Mutating a minibinder against a Variovorax phage-type endonuclease

Target, a phage-type endonuclease from Variovorax (possibly one domain of it): MPSTCSPNATAERWPSAVEAGLGCLDAAAAVGRDPFKSPVRLWMEKTERHDLLQPVDPCLVQSAESAAYWNRLLEPIVAAHYALRTGRQVKRTRDVLRHPQHPWMLAHPGREVVGVPDVQLLECRCVGMDAAALWGEGLPGCVRIQMLHRLAVTGAQVIDVVALICGQDLQIHRVERDEVEVSRLIDAEREFWHCVQTDCVPLAGDWAEV

Starting binder, 67 residues: MEEYIEEIEDLIDNFNPKELRDYHEELKFLAGGYPMISDEQVEEMIENGLLDELKKKLKEFVKKFLQ

In silico complex, binder last:
Amino acid sequence: MPSTCSPNATAERWPSAVEAGLGCLDAAAAVGRDPFKSPVRLWMEKTERHDLLQPVDPCLVQSAESAAYWNRLLEPIVAAHYALRTGRQVKRTRDVLRHPQHPWMLAHPGREVVGVPDVQLLECRCVGMDAAALWGEGLPGCVRIQMLHRLAVTGAQVIDVVALICGQDLQIHRVERDEVEVSRLIDAEREFWHCVQTDCVPLAGDWAEV
Amino acid sequence: MEEYIEEIEDLIDNFNPKELRDYHEELKFLAGGYPMISDEQVEEMIENGLLDELKKKLKEFVKKFLQ
Repeated sequence: MPSTCSPNATAERWPSAVEAGLGCLDAAAAVGRDPFKSPVRLWMEKTERHDLLQPVDPCLVQSAESAAYWNRLLEPIVAAHYALRTGRQVKRTRDVLRHPQHPWMLAHPGREVVGVPDVQLLECRCVGMDAAALWGEGLPGCVRIQMLHRLAVTGAQVIDVVALICGQDLQIHRVERDEVEVSRLIDAEREFWHCVQTDCVPLAGDWAEV
Repeated sequence: MEEYIEEIEDLIDNFNPKELRDYHEELKFLAGGYPMISDEQVEEMIENGLLDELKKKLKEFVKKFLQ
């Protein structure tokens, strides 16, 4: 009965949903760079204040749910296309990983690129019509932040992002670990997570990427 | 490639009718010129409870993509 007897109130609010921390999909919102979710909204979700959540534009809510739905359905075929296009083999990972020094940073399962030195990870995305514009000039900034989060947690140096846009356009982008950016991201996410732990509303994120 | 096909086949086996419809629609986009079955056939199979046969058809469709 460890969590129910703790004097730590944050432990008692944890885990109706397994995820006591920030996953890669939370990263851009936590630092104020998600076009669909503010830091305050993410904070309300993490502190389970669903009764305070404002109604959102139905297009925005449906868009986020549609992306997750389609990604679940199509991720394996997108991964297969990456393998076919690049000649690389990728395998699904099964474990949720935690950053070894920052256990509040989580990486949910994705794919590893097998047997080559130039890239270690693959992230697959399916992008519907309502988000396609974000990919019009390459990798969206919010997705890049999500990849930096995954690189930080895993310790990997390079991740490829393969995106199937509207069922037709396949883009492959590469993100390389940069220690300065990773350190900045960890600091910004720690500040956000501290607001969750102390039940204090976060300020606007201040991610400053050059 | 065989391991990716097996993974996709396992996923399809767990689809409900809505997922089967949606997946068929996306496979049509991906195929470009390889429609295996029509939308009417998909609806007919679902209405008649032929979900296992529909799953088999979708798996065949996926295999043609990945060749």

The site centred on a helical stretch of the target from Tyr69 to Leu84, whose surface included Trp70, Leu73, Leu74, Pro76, Ile77 and Ala80. Beside it lay strands carrying Val90, Arg92 and Arg111, and a segment running from Leu164 to Gln168. The binder met this surface with its first, second and fourth helices. Every structure and binding effect described here was predicted by computation, and none was measured. Each mutant was built on the running best and compared with it, beginning with the starting binder.

1. E7T, E19S and L27F together sent computed binding far down, and no reliable bound arrangement was found. Binder Glu7 had formed salt bridges with target Arg92 and Arg111, and binder Glu19 had paired with target Arg72. Short, neutral threonine and serine could not replace those ion pairs, a plausible cause. Binder Leu27 had only grazed target Ile77, and the part played by its replacement could not be separated out.

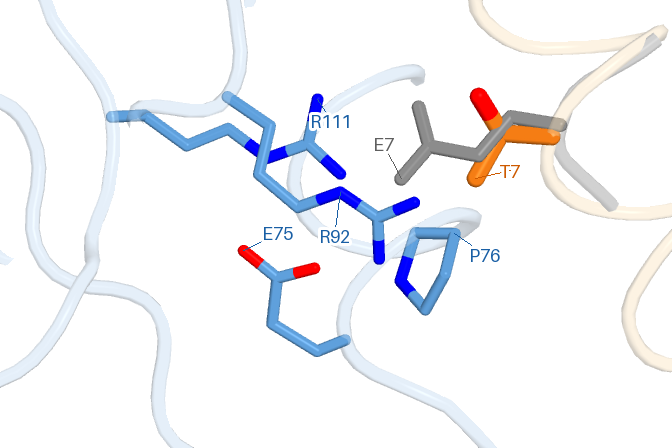
E7T overlaid on the earlier design's pose near target Glu75, Pro76, Arg92 and Arg111, with the old side chain gray, the new one orange and target residues blue. In every panel, a dashed line is a polar contact in that particular model; the discussion ignores those that don't recur across predictions.

2. E19I alone was computed to be strongly unfavorable. In the binder's second helix, Glu19 had lain against target Tyr69 while its carboxylate met Arg72. Isoleucine offered a hydrocarbon surface but nothing for the arginine, which may be why the model could no longer place the binder with confidence.

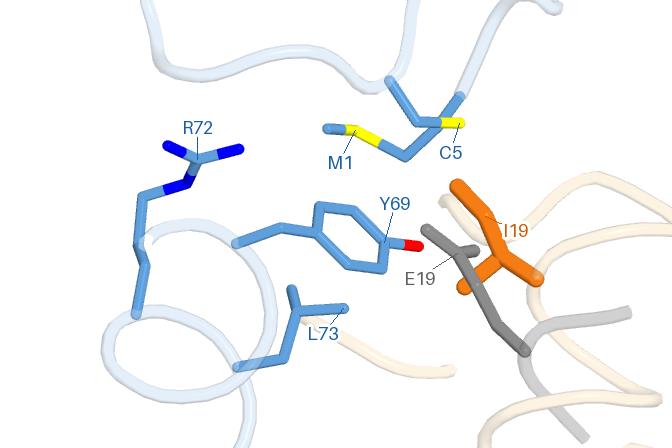
E19I at target Tyr69, Arg72 and Leu73.

3. I8Y scored far below the running best. Ile8, in the binder's first helix, had rested on target Pro76 and Ile77. The mutant gave no dependable complex to inspect, but a large, rigid ring may have been too much to fit between the two helices.

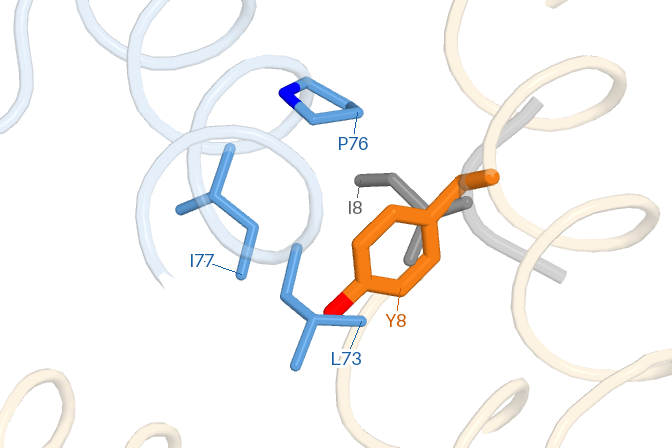
I8Y beside target Leu73, Pro76 and Ile77.

4. With I8T, E19Q and L30Q, computed binding fell steeply, and the binder's placement was uncertain. Thr8 put a smaller, polar group where the binder had met target Pro76 and Ile77, and Gln30 replaced a leucine that had brushed target Ile77, Leu164 and Gly167. Gln19 removed the charge facing target Arg72. Given mutant 2, that loss was a reasonable suspect, though the other mutations could have contributed.

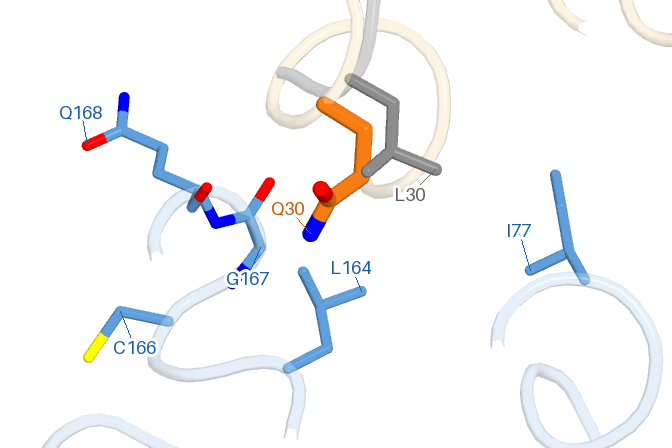
L30Q overlaid on the earlier design's pose, with target Ile77, Leu164, Cys166, Gly167 and Gln168.

5. The combination of E7Y, K18A and E19R was computed to be very unfavorable, with no trustworthy pose. Binder Lys18 had hardly touched target Tyr69, so the two glutamates were the likelier explanation. Tyrosine could not form salt bridges with target Arg92 and Arg111, and binder Arg19 would have set a positive charge opposite target Arg72.

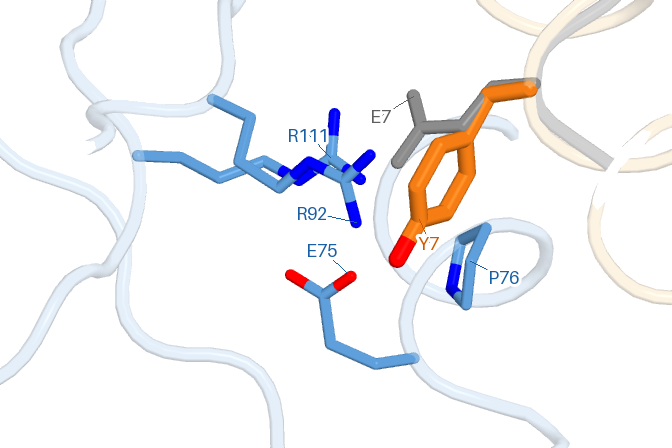
E7Y overlaid on the earlier design's pose, with target Glu75, Pro76, Arg92 and Arg111.

6. Y4K lowered computed binding drastically. Tyr4, near the start of the binder's first helix, had covered target Ala80, Ala83 and Val90 and hydrogen-bonded to the Val90 backbone. Lysine lacked both the flat ring and the hydroxyl, and would have brought a positive charge toward target Arg111. Any of these could explain why no convincing complex emerged.

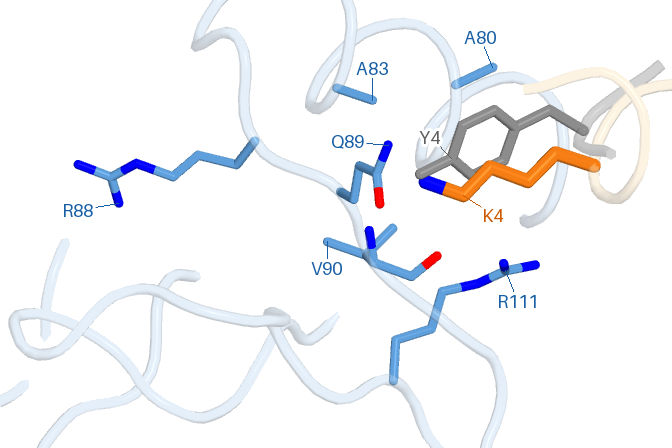
Y4K overlaid on the earlier design's pose, among target Ala80, Ala83, Arg88, Val90 and Arg111.

7. I8S raised computed binding and became the running best. Binder Ser8 only skimmed target Pro76 and Ile77, where isoleucine had packed, and binder Leu11 lost its contact with target Leu73. In exchange, binder Met1 reached target Ala80 and binder Tyr4 reached Ala79. A small side chain may have let the start of the helix settle closer, which would also fit the poor result with tyrosine here.

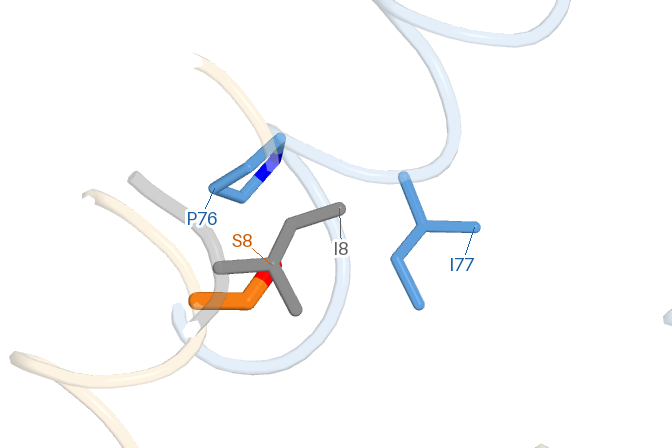
I8S next to target Pro76 and Ile77.

8. E26D scored well below the running best, a large drop. In the binder's second helix, Asp26 still lay on target Trp70 and Leu74 and even added a hydrogen bond to Trp70. Elsewhere, binder Phe65 picked up target Ile77 while binder Leu66 came off Ala80. These contacts did not clearly explain the drop, though the shorter side chain may have held its charge too close to a hydrophobic patch.

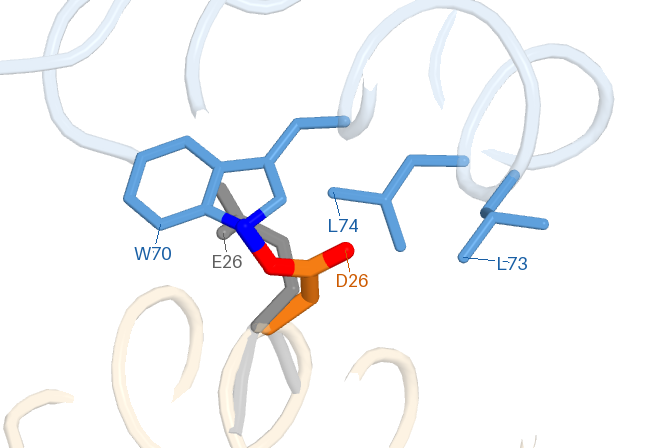
E26D at target Trp70, Leu73 and Leu74, with the old binder overlaid on the new pose.

9. D10E was computed to be favorable and joined I8S in the running best. Asp10, in the binder's first helix, had made no lasting contact with the target, whereas Glu10 formed a salt bridge with target Arg92. The extra methylene probably supplied useful reach, although this mutant could not show whether the ion pair itself produced the gain.

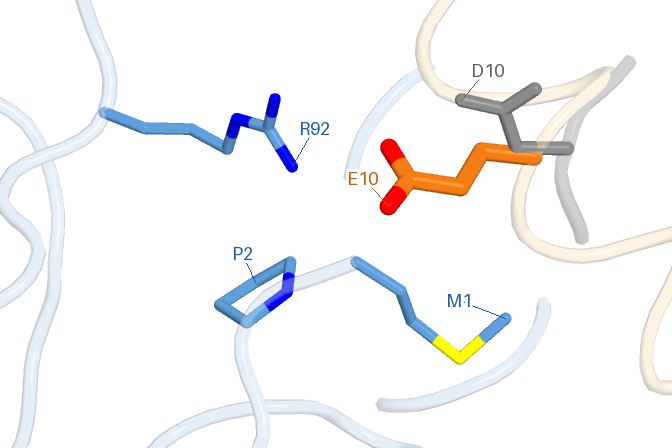
D10E with target Met1, Pro2 and Arg92.

10. When E26K, F29E and L30I were made together, computed binding went up, and all three were carried forward. Binder Lys26 kept the packing on target Trp70 and Leu74. Binder Glu29, replacing a phenylalanine that had just grazed target Gly167, lay against Cys166 and made a backbone hydrogen bond to Gln168. Binder Ile30 kept the leucine's contact with target Gly167 and added Leu164. The second helix thus seemed to engage this edge of the site more fully, but no single mutation could be credited.

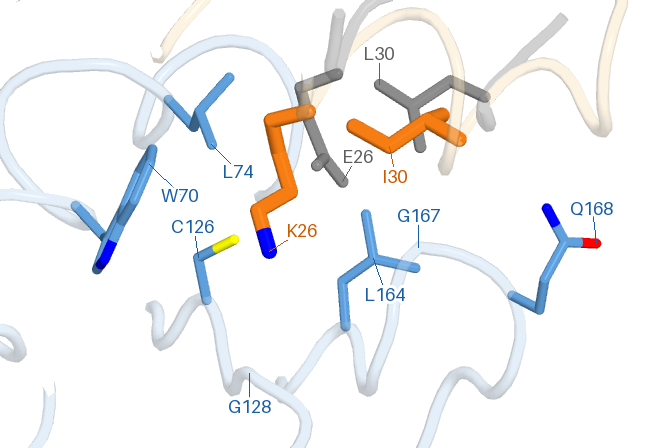
L30I and E26K with target Trp70, Leu74, Leu164, Gly167 and Gln168.

11. K26Q left computed binding about level, so Lys26 stayed. The binder's glutamine rested on target Trp70 and Leu74 just as lysine had. Glutamate, lysine and glutamine had now all been accommodated here, while aspartate had fared badly. That suggested length mattered more than charge, with the methylenes covering the hydrophobic pair and the polar tip reaching beyond it.

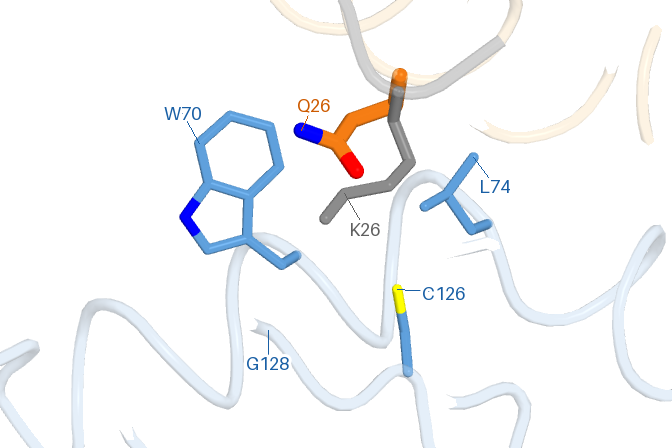
K26Q beside target Trp70, Leu74, Cys126 and Gly128.

12. M1L scored below the running best. At the binder's N-terminus, Met1 had packed against target Ala80, whereas Leu1 met Leu84 instead. Both side chains were hydrophobic, so shape was the likelier difference: unbranched, flexible methionine may have reached the alanine more easily.

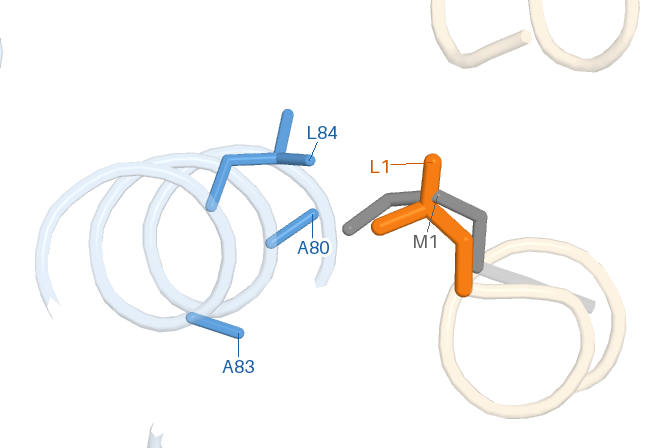
M1L near target Ala80, Ala83 and Leu84.

13. E10Q was computed to be roughly neutral, and Glu10 was retained. Binder Gln10 gave up the salt bridge and made only glancing contact with target Arg92. The ion pair therefore appeared dispensable, and the earlier gain from D10E may have owed more to side-chain length or to aspartate's poor helix propensity.

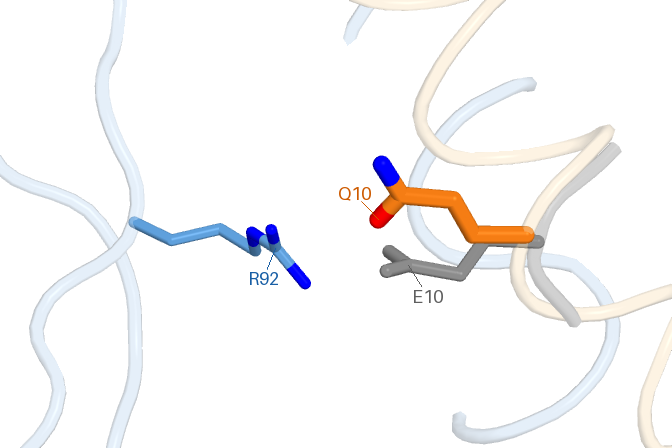
E10Q opposite target Arg92.

14. With E7K, computed binding dropped sharply, and the binder had no well-defined position on the target. Binder Glu7 had packed on target Pro76 and Arg92 and paired with both Arg92 and Arg111, despite sitting near the like-charged Glu75. Lysine might have suited Glu75, but it would have repelled both arginines, and they appeared to dominate this spot.

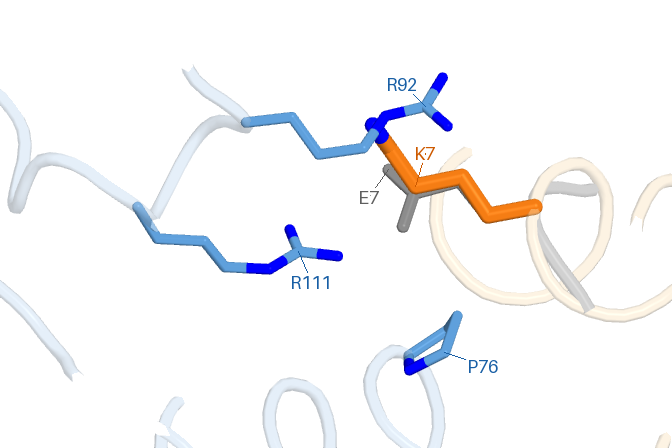
E7K overlaid on the earlier design's pose, with target Pro76, Arg92 and Arg111.

15. L66E was computed to be highly unfavorable. Leu66, in the binder's fourth helix, had packed on target Ala80, while Glu66 merely brushed Pro76 and Ala80. Binder Phe65 also lost target His81 and binder Tyr4 lost Arg111, and a new contact between binder Val62 and target Ile77 did not compensate. A carboxylate was probably a poor match for this nonpolar face, disturbing the neighbouring packing as well.

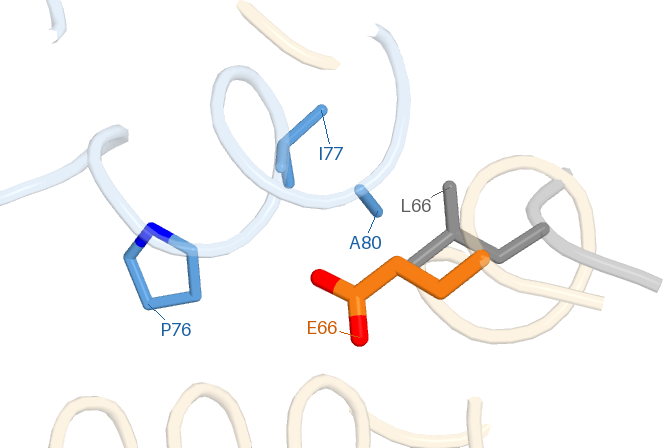
L66E beside target Pro76, Ile77 and Ala80.

16. The mutant carrying E3Y, F15D and G32Q scored far below the running best. Binder Tyr3 made no steady contact where glutamate had grazed target Gln89 and Val90, and Asp15, in a binder loop, lost phenylalanine's packing on target Leu73. Binder Gln32 gained a hydrogen bond to target Gln168. Contacts shifted elsewhere too: binder Leu11 gained target Leu73 and binder Ile30 gained Leu74 and Ile77, while binder Tyr4 left Arg111 and binder Glu19 left Tyr69. Trading the Phe15 ring for a charge was a plausible cause, but it was not tested alone.

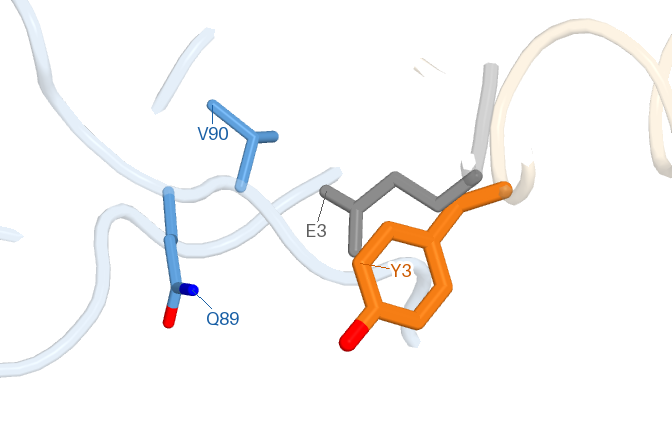
E3Y near target Gln89 and Val90.

17. D22E brought computed binding down by a wide margin. In the binder's second helix, Asp22 had hydrogen-bonded to target Tyr69 and packed against both Tyr69 and Trp70. Glu22 kept only Trp70, although binder Ile30 gained a contact with target Leu74. With the charge unchanged, the likely problem was geometry: one more methylene may have carried the carboxylate past its partner.

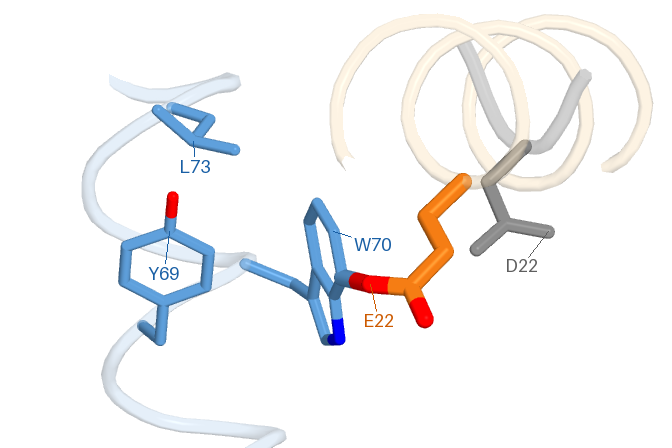
D22E at target Tyr69, Trp70 and Leu73.

18. E7K, D22W and I30A in combination were computed to be strongly unfavorable and gave no credible bound structure. The charge reversal facing target Arg92 and Arg111 had already caused a large drop alone in mutant 14. Binder Trp22 also put a bulky ring where aspartate had bonded to target Tyr69, and binder Ala30 offered less surface to target Leu164 and Gly167, but their separate effects could not be judged.

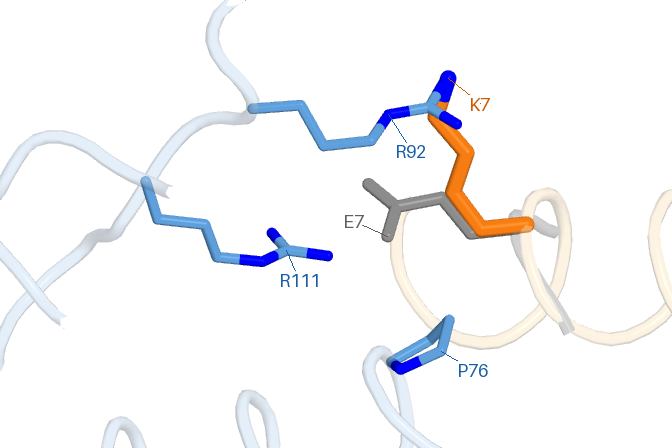
E7K overlaid on the earlier design's pose, alongside target Pro76, Arg92 and Arg111.

The best design overall was mutant 10, which carried I8S, D10E, E26K, F29E and L30I. It scored far above the starting binder, and its interface was predicted with confidence.

Final sequence: MEEYIEESEELIDNFNPKELRDYHEKLKEIAGGYPMISDEQVEEMIENGLLDELKKKLKEFVKKFLQ

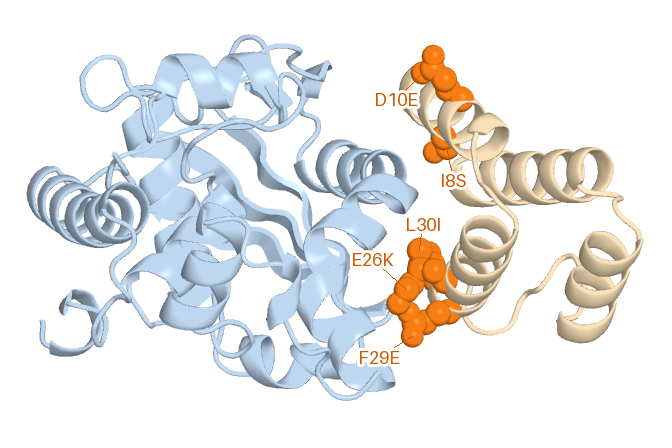
The final complex, with the target pale blue, the binder pale orange and the side chains that differ from the start shown as orange spheres.

Taken together, the predictions favored a binder that covered the target's hydrophobic helical face and met the flanking arginines with acids. Binder Glu7 belonged opposite target Arg92 and Arg111, and binder Glu19 opposite Arg72. Binder Tyr4 supplied a ring for target Ala80, Ala83 and Val90, plus a hydrogen bond to the Val90 backbone. Target Ala80 was also best served by nonpolar side chains at the binder's two ends, Met1 and Leu66. Binder Phe15 and Tyr23 covered target Leu73, though neither was tested in isolation.

Elsewhere the predictions were mostly sensitive to size. They favored a small serine at binder position 8, over target Pro76 and Ile77, and a short aspartate at 22, beside target Tyr69. Positions 10 and 26 did better with longer polar side chains, and neutral glutamine served about as well as a charged residue at either. Binder Glu29 and Ile30 extended the interface along target Leu164 to Gln168, with support only as part of a combined change.

The changes to avoid, by these predictions, were removing or reversing the negative charge at binder positions 7 and 19, putting a charged residue at 4 or 66, adding bulk at 8, lengthening Asp22 and shortening position 26 to aspartate.